# Mutating a nanobody against the acetylase RimI

The target is the ribosomal protein S18 acetylase RimI from Acinetobacter: MFIIRPTEDKDLDPILELWENCGITRPWNHPETDFFRKMTQKDNLFLVAEKDNTVIGSIMGGYDGHRGWIHYLAVHPSHQRIGIATALMQNIERRLIAVGCPKVQLMVRADNTSVIDFYEQLDFEKIESVSLGKRLIKD

The starting nanobody, numbered sequentially along its chain, is: EVQLVESGGGLVQAGGSLGLSCSASGLTFRILASGWYRQAPGKQREFVARISSSGSINYADTVKGRFTISRDNAKNTVYLQMNSLKPEDTAVYYCSSYIENQGRYWGQGTLVTVSS

Predicted complex (target, then binder):
């Protein structure tokens, strides 16, 4: 049995380990910076899944006043296929709805067909657009 | 880059107290969180205490009520006050800080020995 709760500062090391084990960070990323910046927002949209006092999943949601966003959805490889990712998504969607968010979006690598299929089963649709990015602060 | 320097380690009798400090220095940087970890001989490094830039404080269960973490932002220094020390607190204590957009830095460690 697992629970879903807002992330706490004590979850830093467990979350960083989870993200590394899930392979969702790159060497040039600064996930600890993302963690602490998100924690200062105090929006209750950064969640963990916990089982037996162990962080086994995470989701980082956000609402910028126009759209909701999902980052860092992760489930430990040893705990997959028991509905953790779906439960995290359902929880974050309820929270986004509660703050008036009308639509949530996310990005998935184009070649990650299994993850795309997961989100499509949750009623996400591909958006026909190009993603453009610009580095503002040197890594 | 950022350098972390610990001080305050040493030998203390069980039941005694010891204060550690860790100063951060370098070019322009912002500390997101600072904390202490320790490693006893033959054991893995373990978390002791952390204080975030927002002021949130966390302790390992084994030190709650005995250790107090604090910081002086003007000096970029974090402190660990250790009271009611036990022989099992004997370890090398490491300062660690997360620096915005730079990741995690470690100090060189300072030895704390608690004799019975």
């Amino acid at each position: 049995m697992f629970i879903i709760r807002p992330t706490e500062d004590k979850d830093l090391d467990p979350i960083l380990e989870l993200w590394e084990n899930c392979g969702i960070t790159r060497p040039w990323n600064h996930p600890e910076t993302d963690f602490f910046r998100k924690m200062t927002q105090k929006d209750n949209l950064f969640l963990v899944a916990e089982k037996d006092n162990t962080v086994i999943g995470s989701i980082m949601g956000g609402y910028d006043g126009h759209r909701g966003w999902i980052h860092y959805l992760a489930v430990h490889p040893s705990h997959q296929r028991i509905g953790i990712a779906t439960a995290l998504m359902q929880n974050i969607e309820r929270r986004l709805i509660a703050v008036g968010c009308p639509k949530v979006q996310l990005m998935v690598r184009a070649d990650n067909t299994s993850v795309i299929d997961f989100y499509e089963q949750l009623d996400f649709e591909k958006i026909e657009s190009v993603s453009l990015g610009k580095r503002l602060i040197k890594d | 880059e950022v350098q972390l320097v610990e001080s305050g380690g040493g030998l203390v009798q069980a039941g005694g107290s010891l204060g550690l400090s860790c100063s951060a220095s370098g070019l322009t940087f912002r500390i997101l969180a600072s904390g202490w970890y320790r490693q006893a001989p033959g054991k893995q490094r373990e978390f002791v205490a952390r204080i975030s830039s927002s002021g949130s404080i966390n302790y390992a269960d084994t030190v709650k009520g005995r250790f107090t973490i604090s910081r002086d932002n003007a000096k970029n220094t974090v402190y660990l006050q250790m009271n009611s020390l036990k022989p099992e607190d004997t370890a090398v204590y490491y300062c660690s800080s997360y620096i915005e957009n730079q990741g995690r830095y470690w100090g060189q460690g300072t030895l704390v020995t608690v004799s019975s």

All structures and binding outcomes here come from computational prediction, and none from experiment.

## 1. Candidate R50H, N101L

The first candidate has histidine in place of Arg50 in CDR2 and leucine in place of Asn101 in CDR3. Arg50 lies against target Leu12 and forms a salt bridge with Asp13, while Asn101 makes backbone hydrogen bonds with target His30 and Thr33. These mutations make for a far worse predicted binder than the starting design, which remains the reference. No reliable pose emerges, so the contacts cannot show which mutation is responsible.

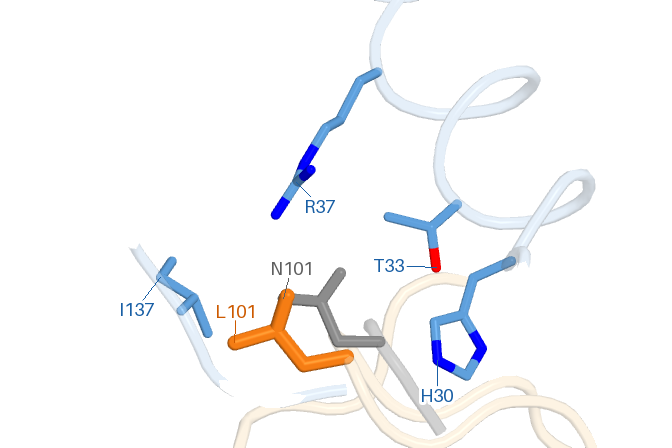
Leucine in place of Asn101, laid onto the reference pose near target His30, Thr33 and Arg37, with the old side chain gray, the new one orange and the target blue. Throughout, dashed lines are the polar contacts of just the one model drawn; the discussion ignores those that don't recur across predictions.

## 2. Candidate Y98L, N101D

Leucine takes the place of Tyr98 in CDR3, and aspartate that of the backbone-bonded Asn101. Tyr98 rests against target Leu12, Leu16, Glu32 and Phe36 and hydrogen-bonds to Asp13. The complex is expected to form much less readily. The model cannot place this binder with confidence. Leucine may fill the tyrosine's space poorly, or aspartate may be repelled by target Glu32.

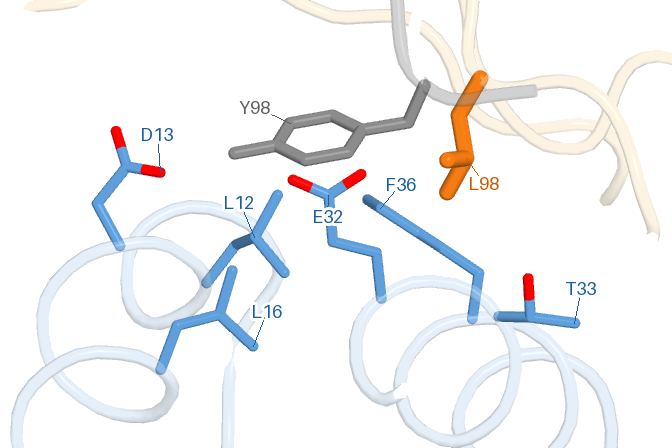
Leucine in place of Tyr98, with target Leu12, Asp13, Leu16 and Phe36.

## 3. Candidate S52Y, R104K

This candidate has tyrosine in place of Ser52 in CDR2 and lysine in place of Arg104 in CDR3. The serine only grazes target Asp9 and Phe36, and the arginine pairs with target Asp13. The predicted hold on the target is firmer, and this becomes the reference.

Tyr52 contacts target Asp9, Leu12 and Phe36 and hydrogen-bonds to the Asp9 backbone, while binder Ser54 gains a bond to Asp9. Lys104 hardly reaches Asp13, and binder Arg50, Asn58 and Tyr98 each lose a packing contact. The likeliest source of the gain is the ring covering hydrophobic surface that serine leaves open.

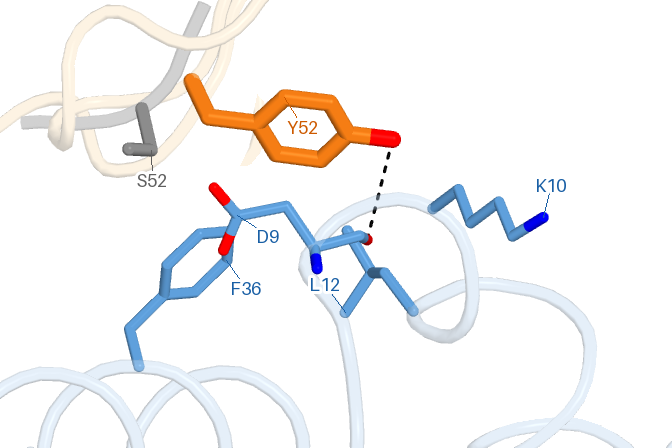
Tyrosine in place of Ser52, with target Asp9, Lys10, Leu12 and Phe36.

## 4. Candidate Y52S, N58Y

Serine returns in place of Tyr52, which spans target Asp9, Leu12 and Phe36, and tyrosine takes the place of CDR2's Asn58, which touches target Lys10. The variant is predicted to be a weaker binder than the reference. Tyr58 keeps the Lys10 contact, but Ser52 makes no lasting contact, and the Ser54 bond to target Asp9 and the Arg50 salt bridge disappear. This supports a role for the ring at 52, although neither mutation is tested alone.

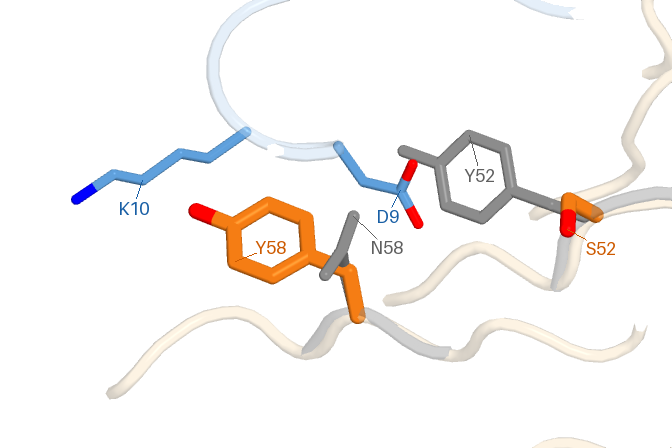
Serine in place of Tyr52 and tyrosine in place of Asn58, with the old binder laid onto the new pose beside target Asp9 and Lys10.

## 5. Candidate I99V, E100R

In CDR3, valine stands in place of Ile99 and arginine in place of Glu100. The isoleucine brushes target Glu32 and Thr33, while the glutamate contacts Thr33 and forms a salt bridge with Arg37. The computed effect on binding is strongly detrimental. No dependable pose is found, plausibly because the charge reversal sets one arginine against another.

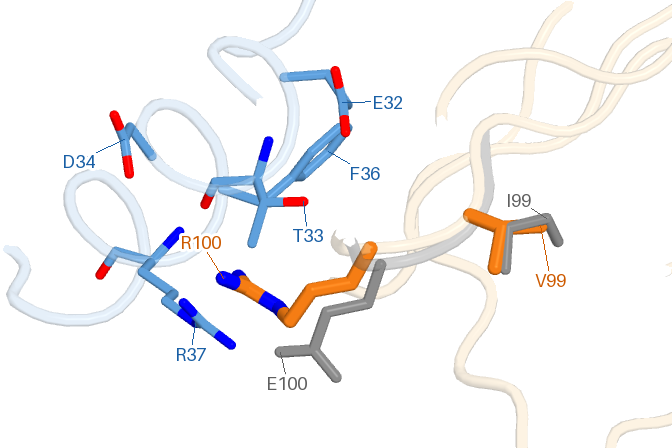
Arginine in place of Glu100 and valine in place of Ile99, laid onto the reference pose near target Glu32, Thr33 and Arg37.

## 6. Candidate N58D, E100D

Aspartate appears in place of both Asn58, which touches target Lys10, and Glu100, which meets target Thr33 and Arg37. The predicted consequence is weakened binding. Asp58 scarcely contacts Lys10 despite its complementary charge. Asp100 keeps the salt bridge but loses Thr33, and binder Leu32 loses target Glu32. Reduced packing may explain the decline.

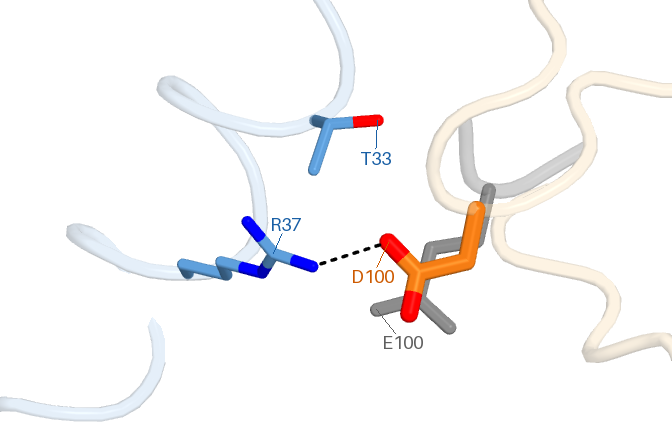
Aspartate in place of Glu100, with target Thr33 and Arg37.

## 7. Candidate L32M, E100D

Methionine in place of Leu32 in CDR1 accompanies aspartate in place of Glu100. The leucine sits against target Glu32, Thr33 and Phe36, and the glutamate against Thr33 and Arg37. The pair makes for a worse binder in the model. Met32 retains only Phe36, Asp100 retains only its salt bridge, and binder Asn101 loses its bond to target His30. Binder Arg50 and Tyr98 each regain a contact, apparently too little to offset the thinner coverage around target Thr33.

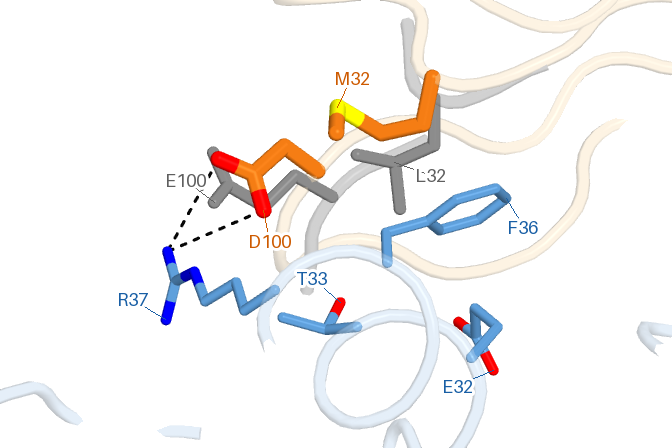
Methionine in place of Leu32 and aspartate in place of Glu100, with target Glu32, Thr33, Phe36 and Arg37.

## 8. Candidate R50H, N58Y

Here histidine is in place of Arg50, which pairs with target Asp13, and tyrosine is in place of Asn58, which touches target Lys10. The complex is predicted to form more readily, and this candidate becomes the reference.

His50 makes only marginal contact with Asp13, Tyr58 lies along Lys10, and binder Ser56 gains packing against target Asp9. A ring may suit the lysine's aliphatic stem, but the contacts do not clearly explain the gain. Both mutations also occur in earlier, poorer candidates, which suggests that their company matters.

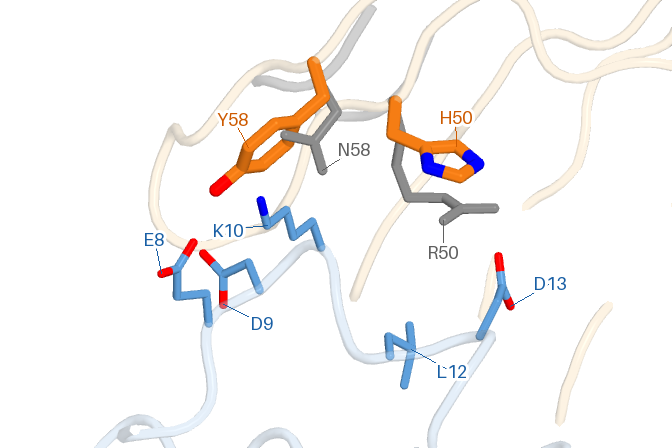
Tyrosine in place of Asn58 and histidine in place of Arg50, with target Asp9, Lys10, Leu12 and Asp13.

## 9. Candidate S53D, G103R

Aspartate takes the place of Ser53 in CDR2, at the edge of target Phe36. Arginine takes that of Gly103 in CDR3, which makes a backbone hydrogen bond with target Glu32. The modelled hold is far looser than the reference's. Asp53 only skims Phe36, and Arg103 loses the bond without forming a salt bridge, although binder Gln102 gains a backbone bond to target His30. The loop may need glycine's flexibility, or a carboxylate may be unwelcome beside the phenyl ring.

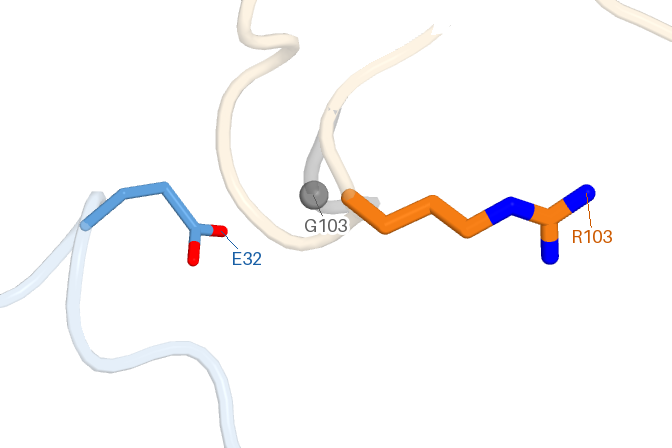
Arginine in place of Gly103, with target Glu32.

## 10. Candidate L32K, E100G

This candidate has lysine in place of Leu32, which covers target Glu32, Thr33 and Phe36, and glycine in place of Glu100, the partner of target Arg37. It is expected to be a much weaker binder than the reference. Its position on the target is unresolved. A charge on a hydrophobic patch and a more flexible CDR3 without its acid are both plausible causes.

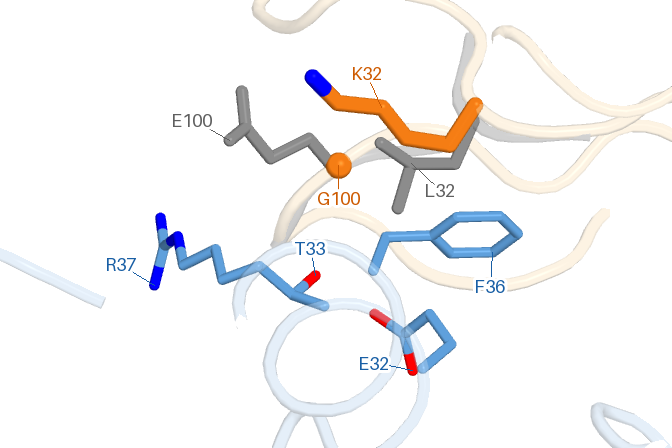
Lysine in place of Leu32 and glycine in place of Glu100, laid onto the reference pose near target Thr33, Phe36 and Arg37.

## 11. Candidate Y58N, Y98M

Asparagine returns in place of Tyr58, beside target Lys10, and methionine stands in place of Tyr98, which contacts target Leu12, Leu16 and Glu32 and bonds to Asp13. The predicted effect is about neutral, and the reference is kept.

The pose shifts, bringing Met98 against target Phe36. Binder Asn58 and His50 hydrogen-bond to target Asp9, and framework Phe47 meets Asp9 and Lys10, while binder Leu32, Tyr52 and Ser54 each lose a contact. The new arrangement seems to compensate for the missing rings.

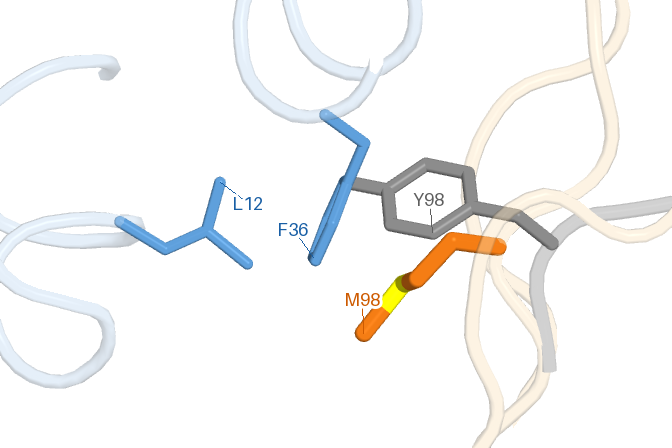
Methionine in place of Tyr98, with the old binder laid onto the new pose beside target Leu12 and Phe36.

## 12. Candidate F29G, Y52L

Glycine is in place of Phe29 in CDR1, which has no persistent target contact. Leucine is in place of Tyr52, which lies across target Asp9, Lys10, Leu12 and Phe36. The computed consequence is greatly weakened binding. The model settles on no trustworthy pose. As with serine, the probable cause is that leucine cannot span the surface the ring covers.

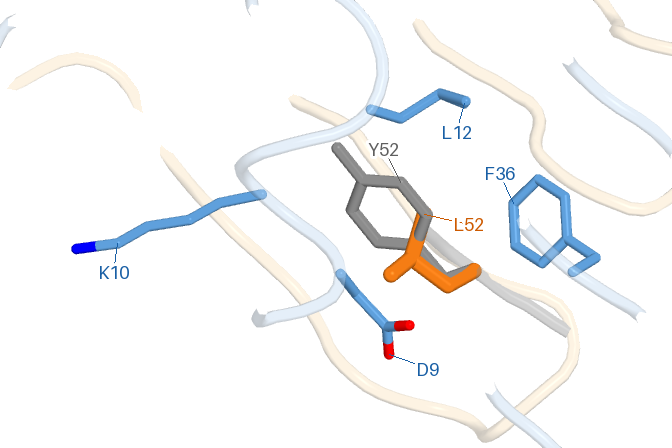
Leucine in place of Tyr52, laid onto the reference pose near target Asp9, Lys10, Leu12 and Phe36.

## 13. Candidate L32V, N101S

Valine takes the place of Leu32, over target Glu32, Thr33 and Phe36. Serine takes that of Asn101, which rests on target His30 and makes backbone bonds with it and Thr33. Together they make for a far worse predicted binder. Val32 reaches only Phe36, and Ser101 keeps both bonds but loses the His30 packing. Both side chains may be too short.

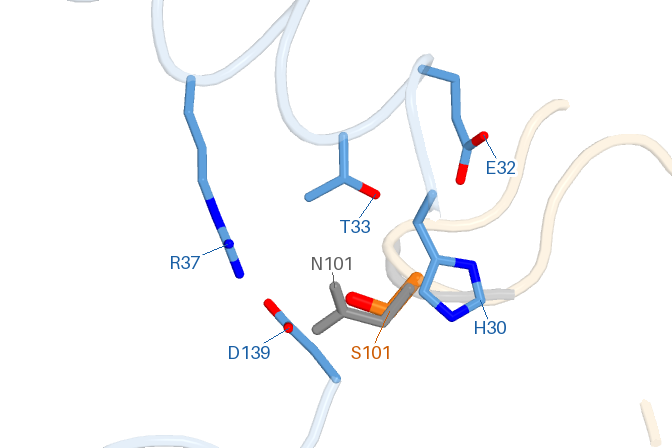
Serine in place of Asn101, with target His30, Glu32 and Thr33.

## 14. Candidate A33V, S53T

This candidate has valine in place of CDR1's Ala33, which contacts target Phe36, and threonine in place of Ser53, which grazes the same ring. The complex is expected to form less readily. Both Phe36 contacts persist much as before, while binder Asn101 loses its packing with target His30. Crowding by valine is possible, but the contacts give no clear explanation.

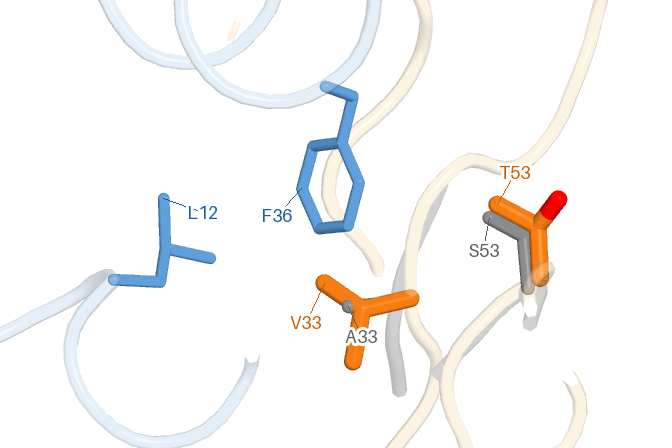
Valine in place of Ala33 and threonine in place of Ser53, with target Leu12 and Phe36.

## 15. Candidate L32Q, E100D

Glutamine stands in place of Leu32, against target Glu32, Thr33 and Phe36, and aspartate in place of Glu100, opposite target Arg37. Judged against the reference, the predicted hold is far looser. The salt bridge survives and binder Tyr98 gains target Phe36, but binder Asn101 loses its His30 packing. Like methionine and valine, Gln32 keeps only Phe36, suggesting that leucine's shape matters as well as its hydrophobicity.

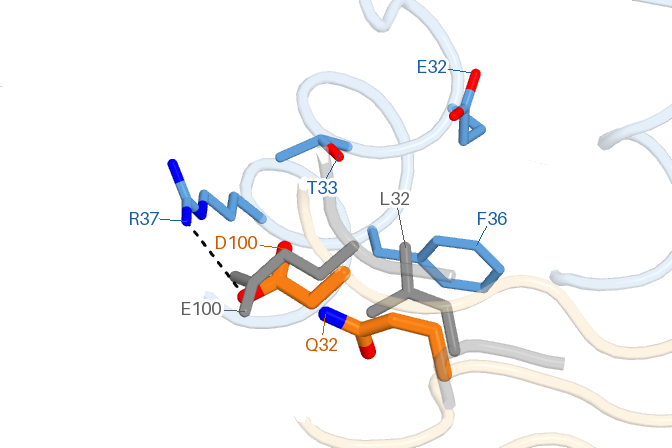
Glutamine in place of Leu32 and aspartate in place of Glu100, with target Glu32, Thr33, Phe36 and Arg37.

## 16. Candidate F29G, S53I

Glycine is in place of Phe29, which makes no stable target contact, and isoleucine is in place of Ser53, on the fringe of target Phe36. The variant is predicted to be a stronger binder and becomes the reference.

Gly29 stays clear of the target, while Ile53 packs against Phe36, which serine, aspartate and threonine only brush. This larger nonpolar side chain probably supplies the gain, though glycine may contribute indirectly. The improvement comes despite the loss of the Glu100 salt bridge to target Arg37 and the Gly103 bond to target Glu32.

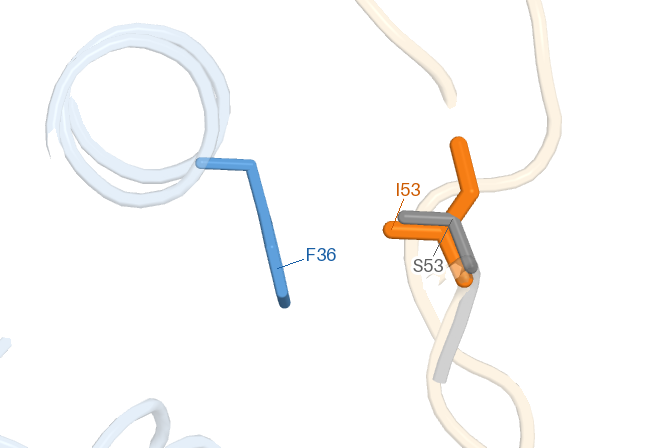
Isoleucine in place of Ser53, with target Phe36.

## The final design and what the predictions favor

Candidate 16 is the best overall, carrying Gly29, His50, Tyr52, Ile53, Tyr58 and Lys104. It is predicted to bind far better than the starting design, with moderate confidence in its interface. Its sequence is: EVQLVESGGGLVQAGGSLGLSCSASGLTGRILASGWYRQAPGKQREFVAHIYISGSIYYADTVKGRFTISRDNAKNTVYLQMNSLKPEDTAVYYCSSYIENQGKYWGQGTLVTVSS

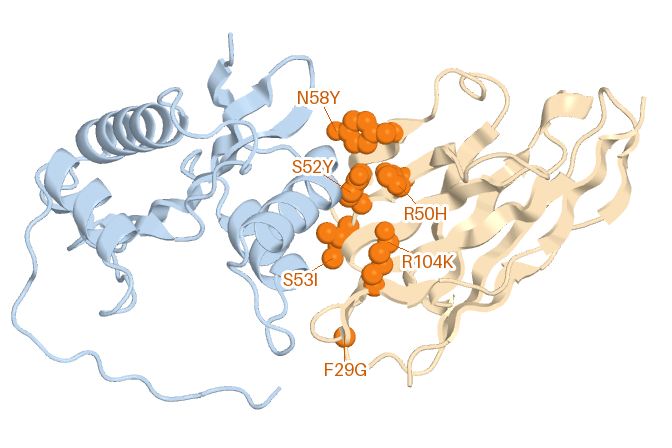
The final complex, with the target pale blue, the binder pale orange and the side chains that differ from the start as orange spheres.

The predictions favor close packing around target Phe36, provided by binder Leu32, a small Ala33, an aromatic Tyr52 and a nonpolar Ile53. Binder Tyr98 covers target Leu12 and Leu16, although methionine is tolerated there alongside Asn58 in a shifted pose. Binder Tyr58 lies against target Lys10.

The target's acids are served by hydroxyls and a positive charge: binder Ser54 and Ser56 bond to Asp9, while Tyr98 and Lys104 engage Asp13. Binder Asn101 holds CDR3 against target His30 and Thr33. Individual salt bridges appear less important than packing, since designs improve while losing them.

The mutations to avoid, with the caveat that all are tested in pairs, are smaller residues at binder position 52, replacements for Leu32 or Asn101, aspartate at 53 and arginine at 103. Glutamate remains the favored residue at 100, where aspartate, glycine and arginine all accompany poorer predicted binding.